# A nanobody at a helical site on a HEAT repeat protein

A tyrosine sat at the heart of this site, on a helix studded with glutamates. It belonged to our target, a HEAT repeat domain-containing protein from Rhodopirellula.

The target sequence: MMSENELSLSELESLARQENVHGKTVDCLLALQSDDEEVRTWAAEVLSGSVEPTADEEEEMAGLLETVLYEGEDGESWSPLASDQLYWTATMLGRLPQIDASTAKVLQELADTSADALASAAKRARSVLGRLGK

The starting nanobody: EVQLVESGGGLVQPGGSLRLSCAASGFTVSDYAMSWVRQAPGKGLEWIGRIYITGDTKYNPSLKSLVTISRDNSKNTLYLQMNSLRAEDTATYYCARESVKGADRFDIWGQGTTVTVSS

Predicted starting complex, target first:
Amino acid sequence: MMSENELSLSELESLARQENVHGKTVDCLLALQSDDEEVRTWAAEVLSGSVEPTADEEEEMAGLLETVLYEGEDGESWSPLASDQLYWTATMLGRLPQIDASTAKVLQELADTSADALASAAKRARSVLGRLGK
Amino acid sequence: EVQLVESGGGLVQPGGSLRLSCAASGFTVSDYAMSWVRQAPGKGLEWIGRIYITGDTKYNPSLKSLVTISRDNSKNTLYLQMNSLRAEDTATYYCARESVKGADRFDIWGQGTTVTVSS
């Protein structure tokens, strides 16, 4: 809620040089919605290689995935930023050793969408579900 | 036969409180995002709020201080708690199952329960 913990560009650049970063997954996922294109780009870089999601982040990631998915369903109008956020959230959930049934249900809903705007995110969700034994 | 059945409506005085129930059958209520919606006489539908599969809630900003949505998974039942009721809260109240996969936002509706706020 309070934004003292929002990641700055310099913090994201620093995280991108690290490995096995814990506790920063949700912050980076939220940074994908920044008004600053450079922040969004570096957040994706950090998510791609630096961050190791933890089990205690699962509930918040599942909530984010569900919120973005259901908030965009009117007229099938997900923005490119929403699509990217869904894609990376699904990717991070796939790095967990296991996920709860409720999380898997939300991923399945994303996997089953036919909206063109979400094609990449839906494909990613299907791949993640396959790796987690679905 | 998938069903939602609302109950708990009735006459209540201004300033009063009321809890509505929505019993689901034919599906597990916690497997879907679920919403409460209302329709005042002569007006359109007004979304009240949603409870997500994860248990998080979101509310219509104009109603947020007056309502709370909850779910009891052991009874397969959704609830709407309403407080500080006013005459403008007089409406038929519906629960509905959210759909992501089609043009329609909701794919299952209850029959509604009527709340009348009157002195």
């Amino acid at each position: 809620m309070m934004s003292e913990n929002e990641l700055s560009l310099s913090e994201l650049e620093s995280l991108a040089r690290q490995e096995n970063v814990h506790g920063k997954t949700v912050d980076c996922l939220l940074a994908l919605q920044s008004d600053d294109e450079e922040v969004r780009t570096w957040a994706a870089e950090v998510l791609s290689g630096s961050v190791e999601p933890t089990a205690d982040e699962e509930e918040e990631m599942a909530g984010l995935l569900e919120t973005v998915l259901y908030e965009g369903e009117d007229g099938e109008s997900w923005s490119p930023l929403a699509s990217d956020q869904l894609y990376w959230t699904a990717t991070m959930l796939g790095r967990l050793p296991q996920i709860d049934a409720s999380t898997a249900k939300v991923l399945q809903e994303l996997a089953d969408t036919s909206a063109d705007a979400l094609a990449s995110a839906a494909k990613r969700a299907r791949s993640v579900l396959g790796r987690l034994g679905k | 036969e998938v069903q939602l059945v609302e109950s708990g409506g009735g006459l209540v005085q201004p300033g009063g409180s009321l809890r509505l129930s929505c019993a689901a059958s034919g599906f597990t209520v916690s497997d879907y995002a679920m919403s409460w919606v209302r329709q005042a006489p002569g007006k359109g539908l007004e979304w009240i709020g949603r409870i997500y599969i994860t248990g998080d809630t979101k509310y219509n900003p104009s109603l947020k201080s007056l309502v709370t949505i909850s779910r009891d998974n052991s009874k397969n039942t959704l609830y709407l708690q309403m407080n500080s009721l006013r005459a403008e809260d007089t409406a038929t109240y519906y629960c509905a199952r959210e759909s992501v996969k089609g043009a329609d936002r909701f794919d299952i509706w209850g029959q509604g329960t009527t709340v009348t706020v009157s002195s």

All structures and effects here came from computation, and none from experiment. Numbering runs sequentially along each chain, without an antibody scheme.

That tyrosine was Tyr70, and the binder initially surrounded it with Ala33, Tyr52, Glu98 and Val100. Nearby, CDR2 hydrogen-bonded to the target's Glu66. At each step, a script made a mutation in the best design so far, which I'll call the template.

## The loops around the target's Tyr70

We began in CDR1. The Asp31→Ser mutant was predicted to bind less avidly than the template. Asp31 had rested against the target's Lys105, and with serine the binder could not be placed reliably. A negative charge beside that lysine probably mattered, so aspartate was the more natural fit. It stayed.

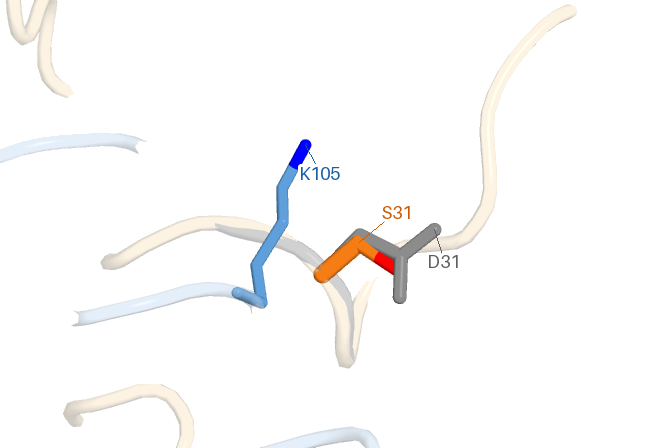
Asp31→Ser overlaid on the earlier pose near the target's Lys105, with the old side chain gray, the new one orange and the target blue. Only one of the repeated predictions is pictured each time, with dashes for its possible hydrogen bonds; the description keeps to bonds found in a majority of the models.

Consider Thr54→Ser, in CDR2. Predicted affinity was neither appreciably raised nor lowered. Threonine had touched the target's Ala62 and hydrogen-bonded to Glu66, whereas serine only grazed Glu66. Meanwhile, the binder's Val100 and Lys101 gained backbone hydrogen bonds to the target's Thr113 and Ser114, perhaps offsetting the loss. The template kept threonine.

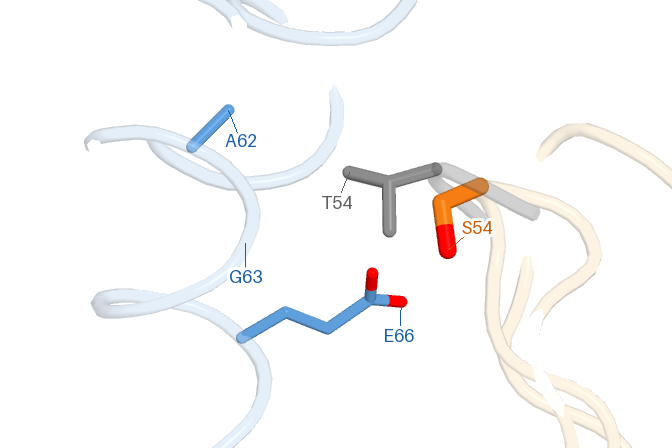
Thr54→Ser beside the target's Ala62, Gly63 and Glu66.

The Arg105→Tyr variant, in CDR3, was impaired in modelled binding. The binder's arginine had only brushed the target's Glu73 and Asp74, yet tyrosine left no dependable binding geometry and was dropped. Opposite charges attract at a distance, which could explain why so light a contact counted.

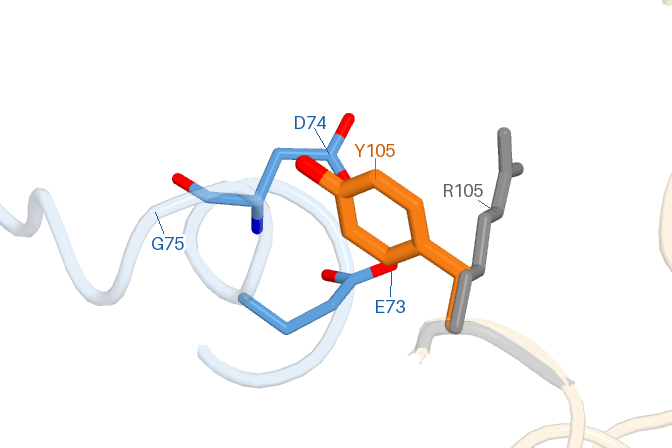
Arg105→Tyr overlaid on the earlier pose, near the target's Glu73, Asp74 and Gly75.

For Lys101→Asn, in the same loop, the expectation was weaker binding than the template's. Lysine had lain against the target's Asp112 and formed a salt bridge with it. With the shorter, neutral asparagine, the complex became uncertain, plausibly for want of that pairing. Lysine remained.

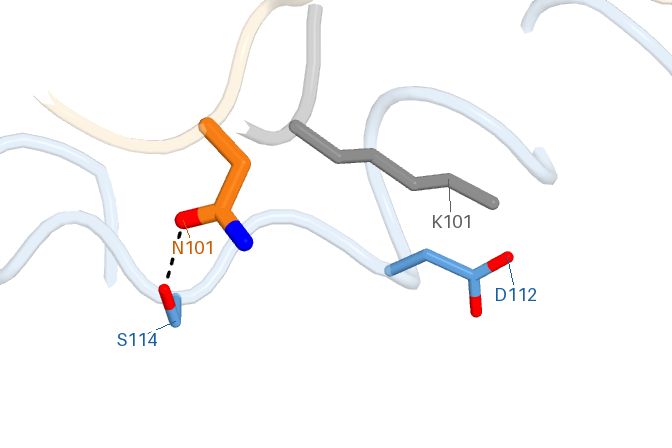
Lys101→Asn with the target's Asp112 and Ser114.

The CDR2 mutant Arg50→Phe was predicted to hold the target less tightly than the template did. Arg50 had made glancing contact with the target's Tyr70. An aromatic ring can pair well with tyrosine, but no convincing arrangement emerged. Losing a positive charge near an acidic helix may have been the cost, and arginine was retained.

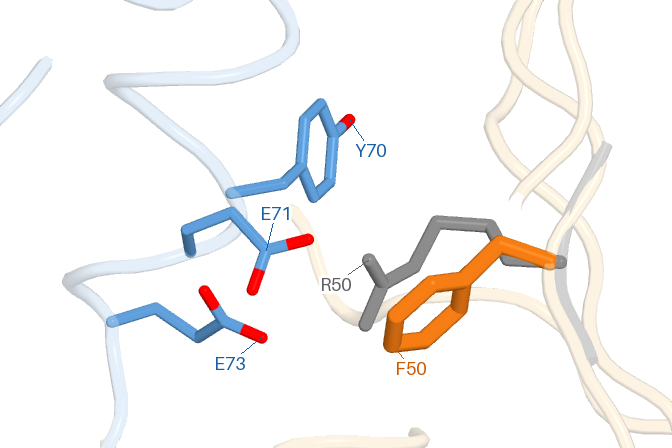
Arg50→Phe overlaid on the earlier pose, by the target's Tyr70, Glu71 and Glu73.

## Along the helix bearing the target's Glu66

Now take Asp56→Asn, in CDR2. Relative to the template, predicted affinity was raised greatly. Aspartate had skimmed the target's Gly63, and asparagine skimmed both Gly63 and Glu66. Its neighbours adjusted: Ile53 traded its packing against the target's Glu66 for Lys105, and Thr54 shifted from Ala62 toward Glu66.

Those modest shifts hardly explained so large a gain. My inference is electrostatic: asparagine kept roughly the same shape while removing a negative charge near Glu66. This variant became the template.

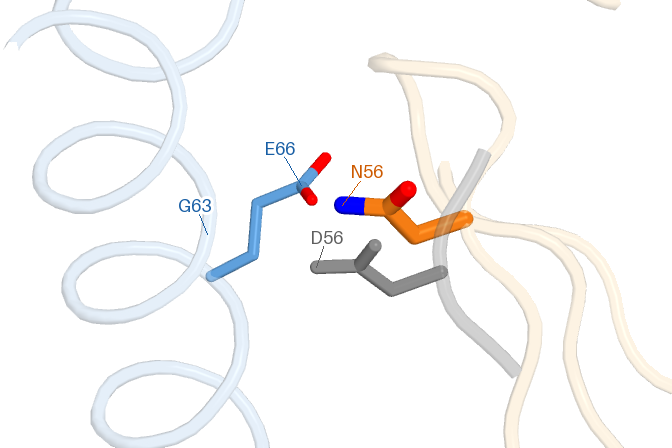
Asp56→Asn next to the target's Gly63 and Glu66.

Binding-wise, the CDR3 variant Arg105→Ser was computed to be impaired, and it was set aside. Where arginine had just reached the target's Glu73 and Asp74, serine made no lasting contact. A large neutral residue and a small one had now both fared worse here, pointing toward charge as the useful property.

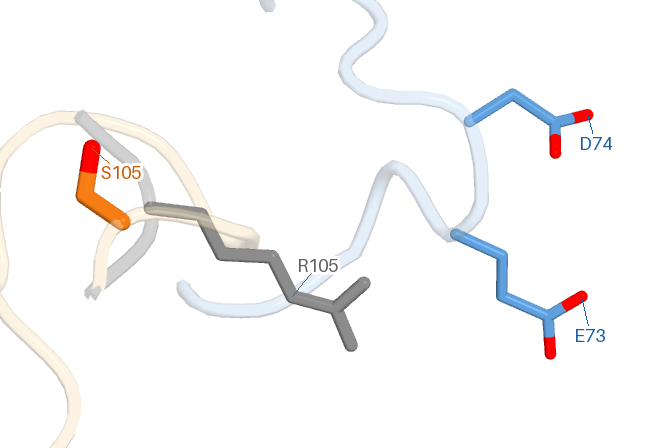
Arg105→Ser near the target's Glu73 and Asp74.

## CDR2 and the space between the helices

For Thr54→Lys, binding was expected to be stronger than the template's. Threonine's contacts had centred on the target's Glu66. Lysine preserved the backbone hydrogen bond there and stretched farther across the target, lying against Ala62, Ser102 and Val106, hydrogen-bonding to Ser102 and Thr103, and forming a salt bridge with Asp100.

Lysine offers a long hydrocarbon stem with a charged tip, and both apparently found partners beyond the reach of threonine or serine. Lys54 joined Asn56 in the template.

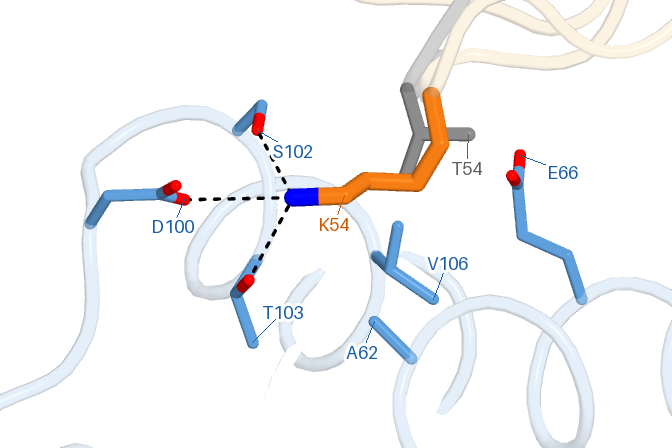
Thr54→Lys among the target's Ala62, Glu66, Asp100, Ser102, Thr103 and Val106.

Next door, the Ile53→Met mutant was predicted to bind far less avidly than the template. Isoleucine had nestled against the target's Ser102, Lys105 and Val106. Methionine kept the backbone hydrogen bond to Glu66 but leaned on that residue in place of Ser102. The binder's Lys54 also lost its packing with Ser102 and Val106, and Asp31 lost a salt bridge to the target's Lys105. The stiffer, branched isoleucine may have braced the loop, and it stayed.

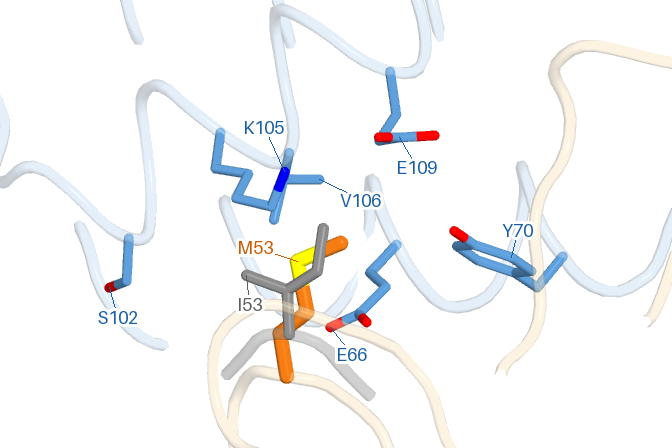
Ile53→Met with the target's Glu66, Ser102, Lys105 and Val106.

## Either side of the target's Tyr70

Consider Val100→Phe, in CDR3. Modelled affinity rose above the template's. Valine by then touched the target's Leu69, Tyr70, Glu109 and Thr113. Phenylalanine kept these and added Trp78 and Asp112, while its backbone hydrogen bond moved from Thr113 to Glu109. The ring seemed to fill a partly hydrophobic hollow too large for valine.

Elsewhere, the binder's Arg105 gained a salt bridge to Glu73 and Lys54 settled against Glu66, although Lys101 lost a backbone hydrogen bond to the target's Ser114. Phe100 was carried forward.

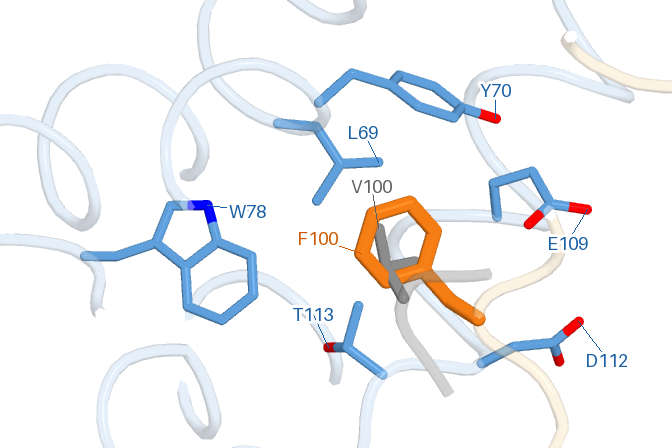
Val100→Phe amid the target's Leu69, Tyr70, Trp78, Glu109, Asp112 and Thr113.

In CDR2, the Tyr52→Gly variant was severely impaired in predicted binding. Tyrosine had pressed against the target's Glu66 and Tyr70 and hydrogen-bonded to Glu71. Glycine, with no side chain, scarcely met Glu66, and Phe100 lost its backbone bond to the target's Glu109. New salt bridges from the binder's Arg50 and Lys58 to Asp74 apparently could not replace the ring. The template stood.

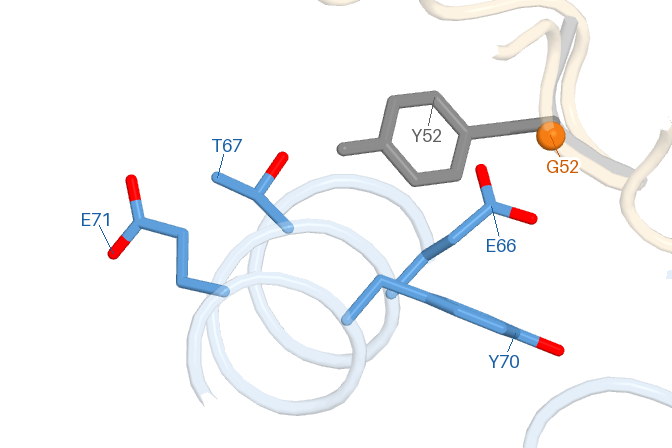
Tyr52→Gly facing the target's Glu66, Thr67, Tyr70 and Glu71.

For Arg105→Leu, the prediction was weaker binding than the template's. Leucine still touched the target's Glu73 but could not form arginine's salt bridge. The binder's Lys58 swapped Glu71 for Asp74, and Phe100 slipped off the target's Trp78. As with tyrosine and serine, the missing charge seemed the likeliest cause. Arginine was kept.

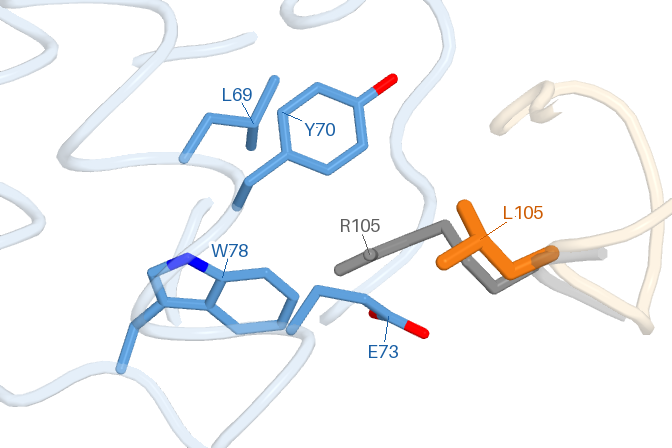
Arg105→Leu with the target's Leu69, Tyr70, Glu73 and Trp78.

The CDR3 mutant Glu98→Asp was computed to bind much less avidly than the template, and was discarded. Both acids contacted the target's Tyr70, so the visible losses lay elsewhere. Phe100 lost its backbone bond to the target's Glu109 and its contact with Asp112, while Lys54 no longer packed against Glu66. Shortening the side chain by one carbon may have changed how the loops were seated.

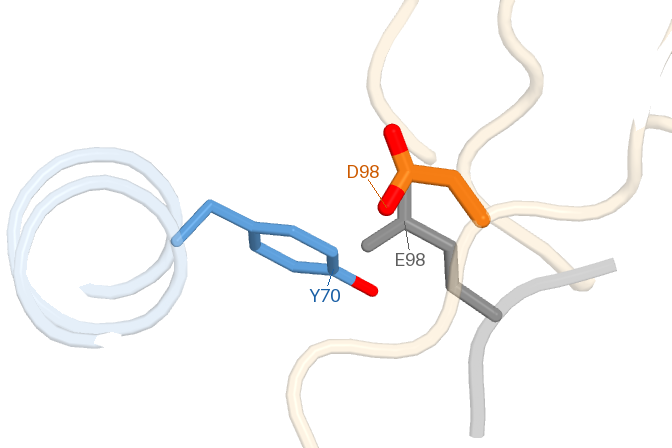
Glu98→Asp beside the target's Tyr70.

Take its neighbour, with Ser99→Lys. Predicted affinity fell far below the template's. Serine had lightly touched the target's Glu109, and lysine found no stable partner. Phe100 and Lys54 suffered the same losses as in the previous step, suggesting that the bulkier residue disturbed the loop despite its complementary charge. Serine remained.

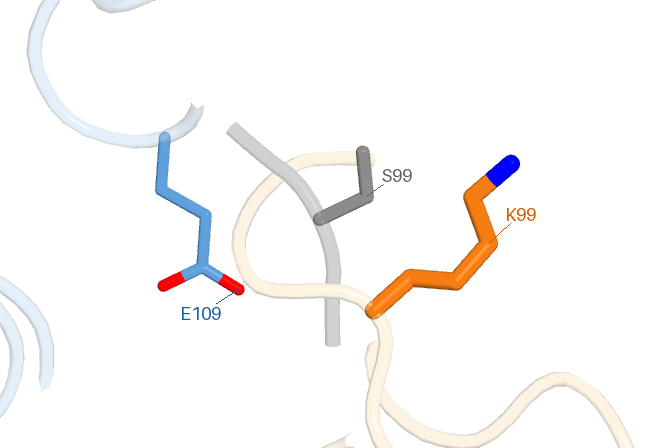
Ser99→Lys near the target's Glu109.

Back in CDR2, the Tyr52→Trp variant was greatly impaired in modelled binding and was not adopted. Tryptophan still lay against the target's Glu66 and Tyr70, but the hydrogen bond to Glu71 vanished, and the binder's Arg105 lost its hold on Glu73. Together with glycine, this suggested that the position favored both tyrosine's size and its hydroxyl.

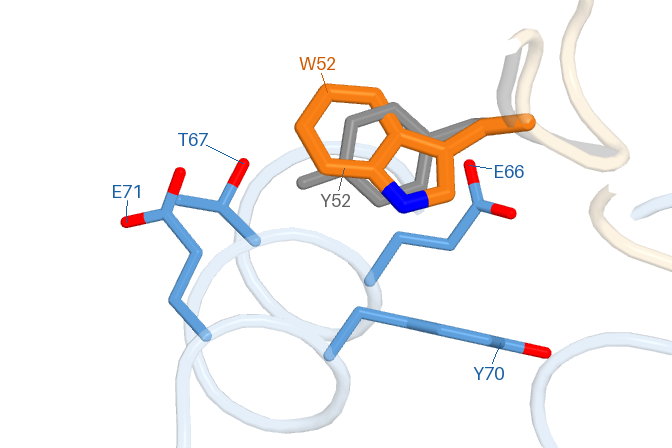
Tyr52→Trp facing the target's Glu66, Thr67, Tyr70 and Glu71.

## The whole interface

The best design combined Thr54→Lys, Asp56→Asn and Val100→Phe. It was predicted to bind far better than the starting nanobody, with a confidently modelled interface.

Its sequence: EVQLVESGGGLVQPGGSLRLSCAASGFTVSDYAMSWVRQAPGKGLEWIGRIYIKGNTKYNPSLKSLVTISRDNSKNTLYLQMNSLRAEDTATYYCARESFKGADRFDIWGQGTTVTVSS

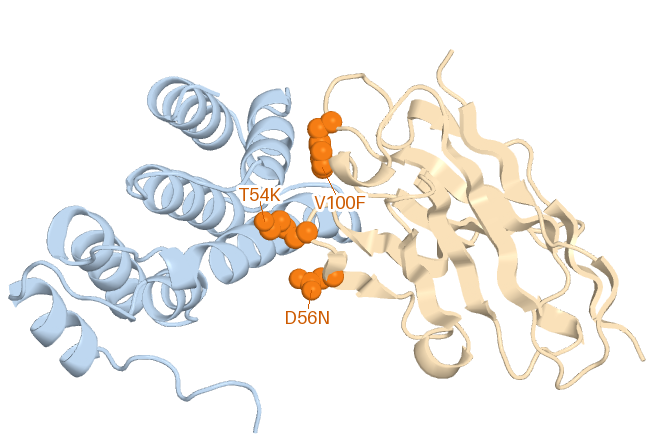
The final complex, with the target pale blue, the binder pale orange and the mutated side chains as orange spheres.

So what did this target want? Around its Tyr70, the predictions favored well-fitted aromatics: tyrosine at binder position 52, reaching Glu71, and phenylalanine at 100, reaching Trp78. Between the helices, they favored branched isoleucine at 53 and long, positive lysine at 54, whose salt bridge in the final model was with the target's Glu59.

At the edges, they favored locally matched charge on the binder: positive at 50, 101 and 105, neutral at 56, and negative at 31, opposite the target's Lys105. They argued against removing those charges, shrinking or enlarging Tyr52, putting methionine at 53, shortening Glu98, or placing lysine at 99, where it found no partner.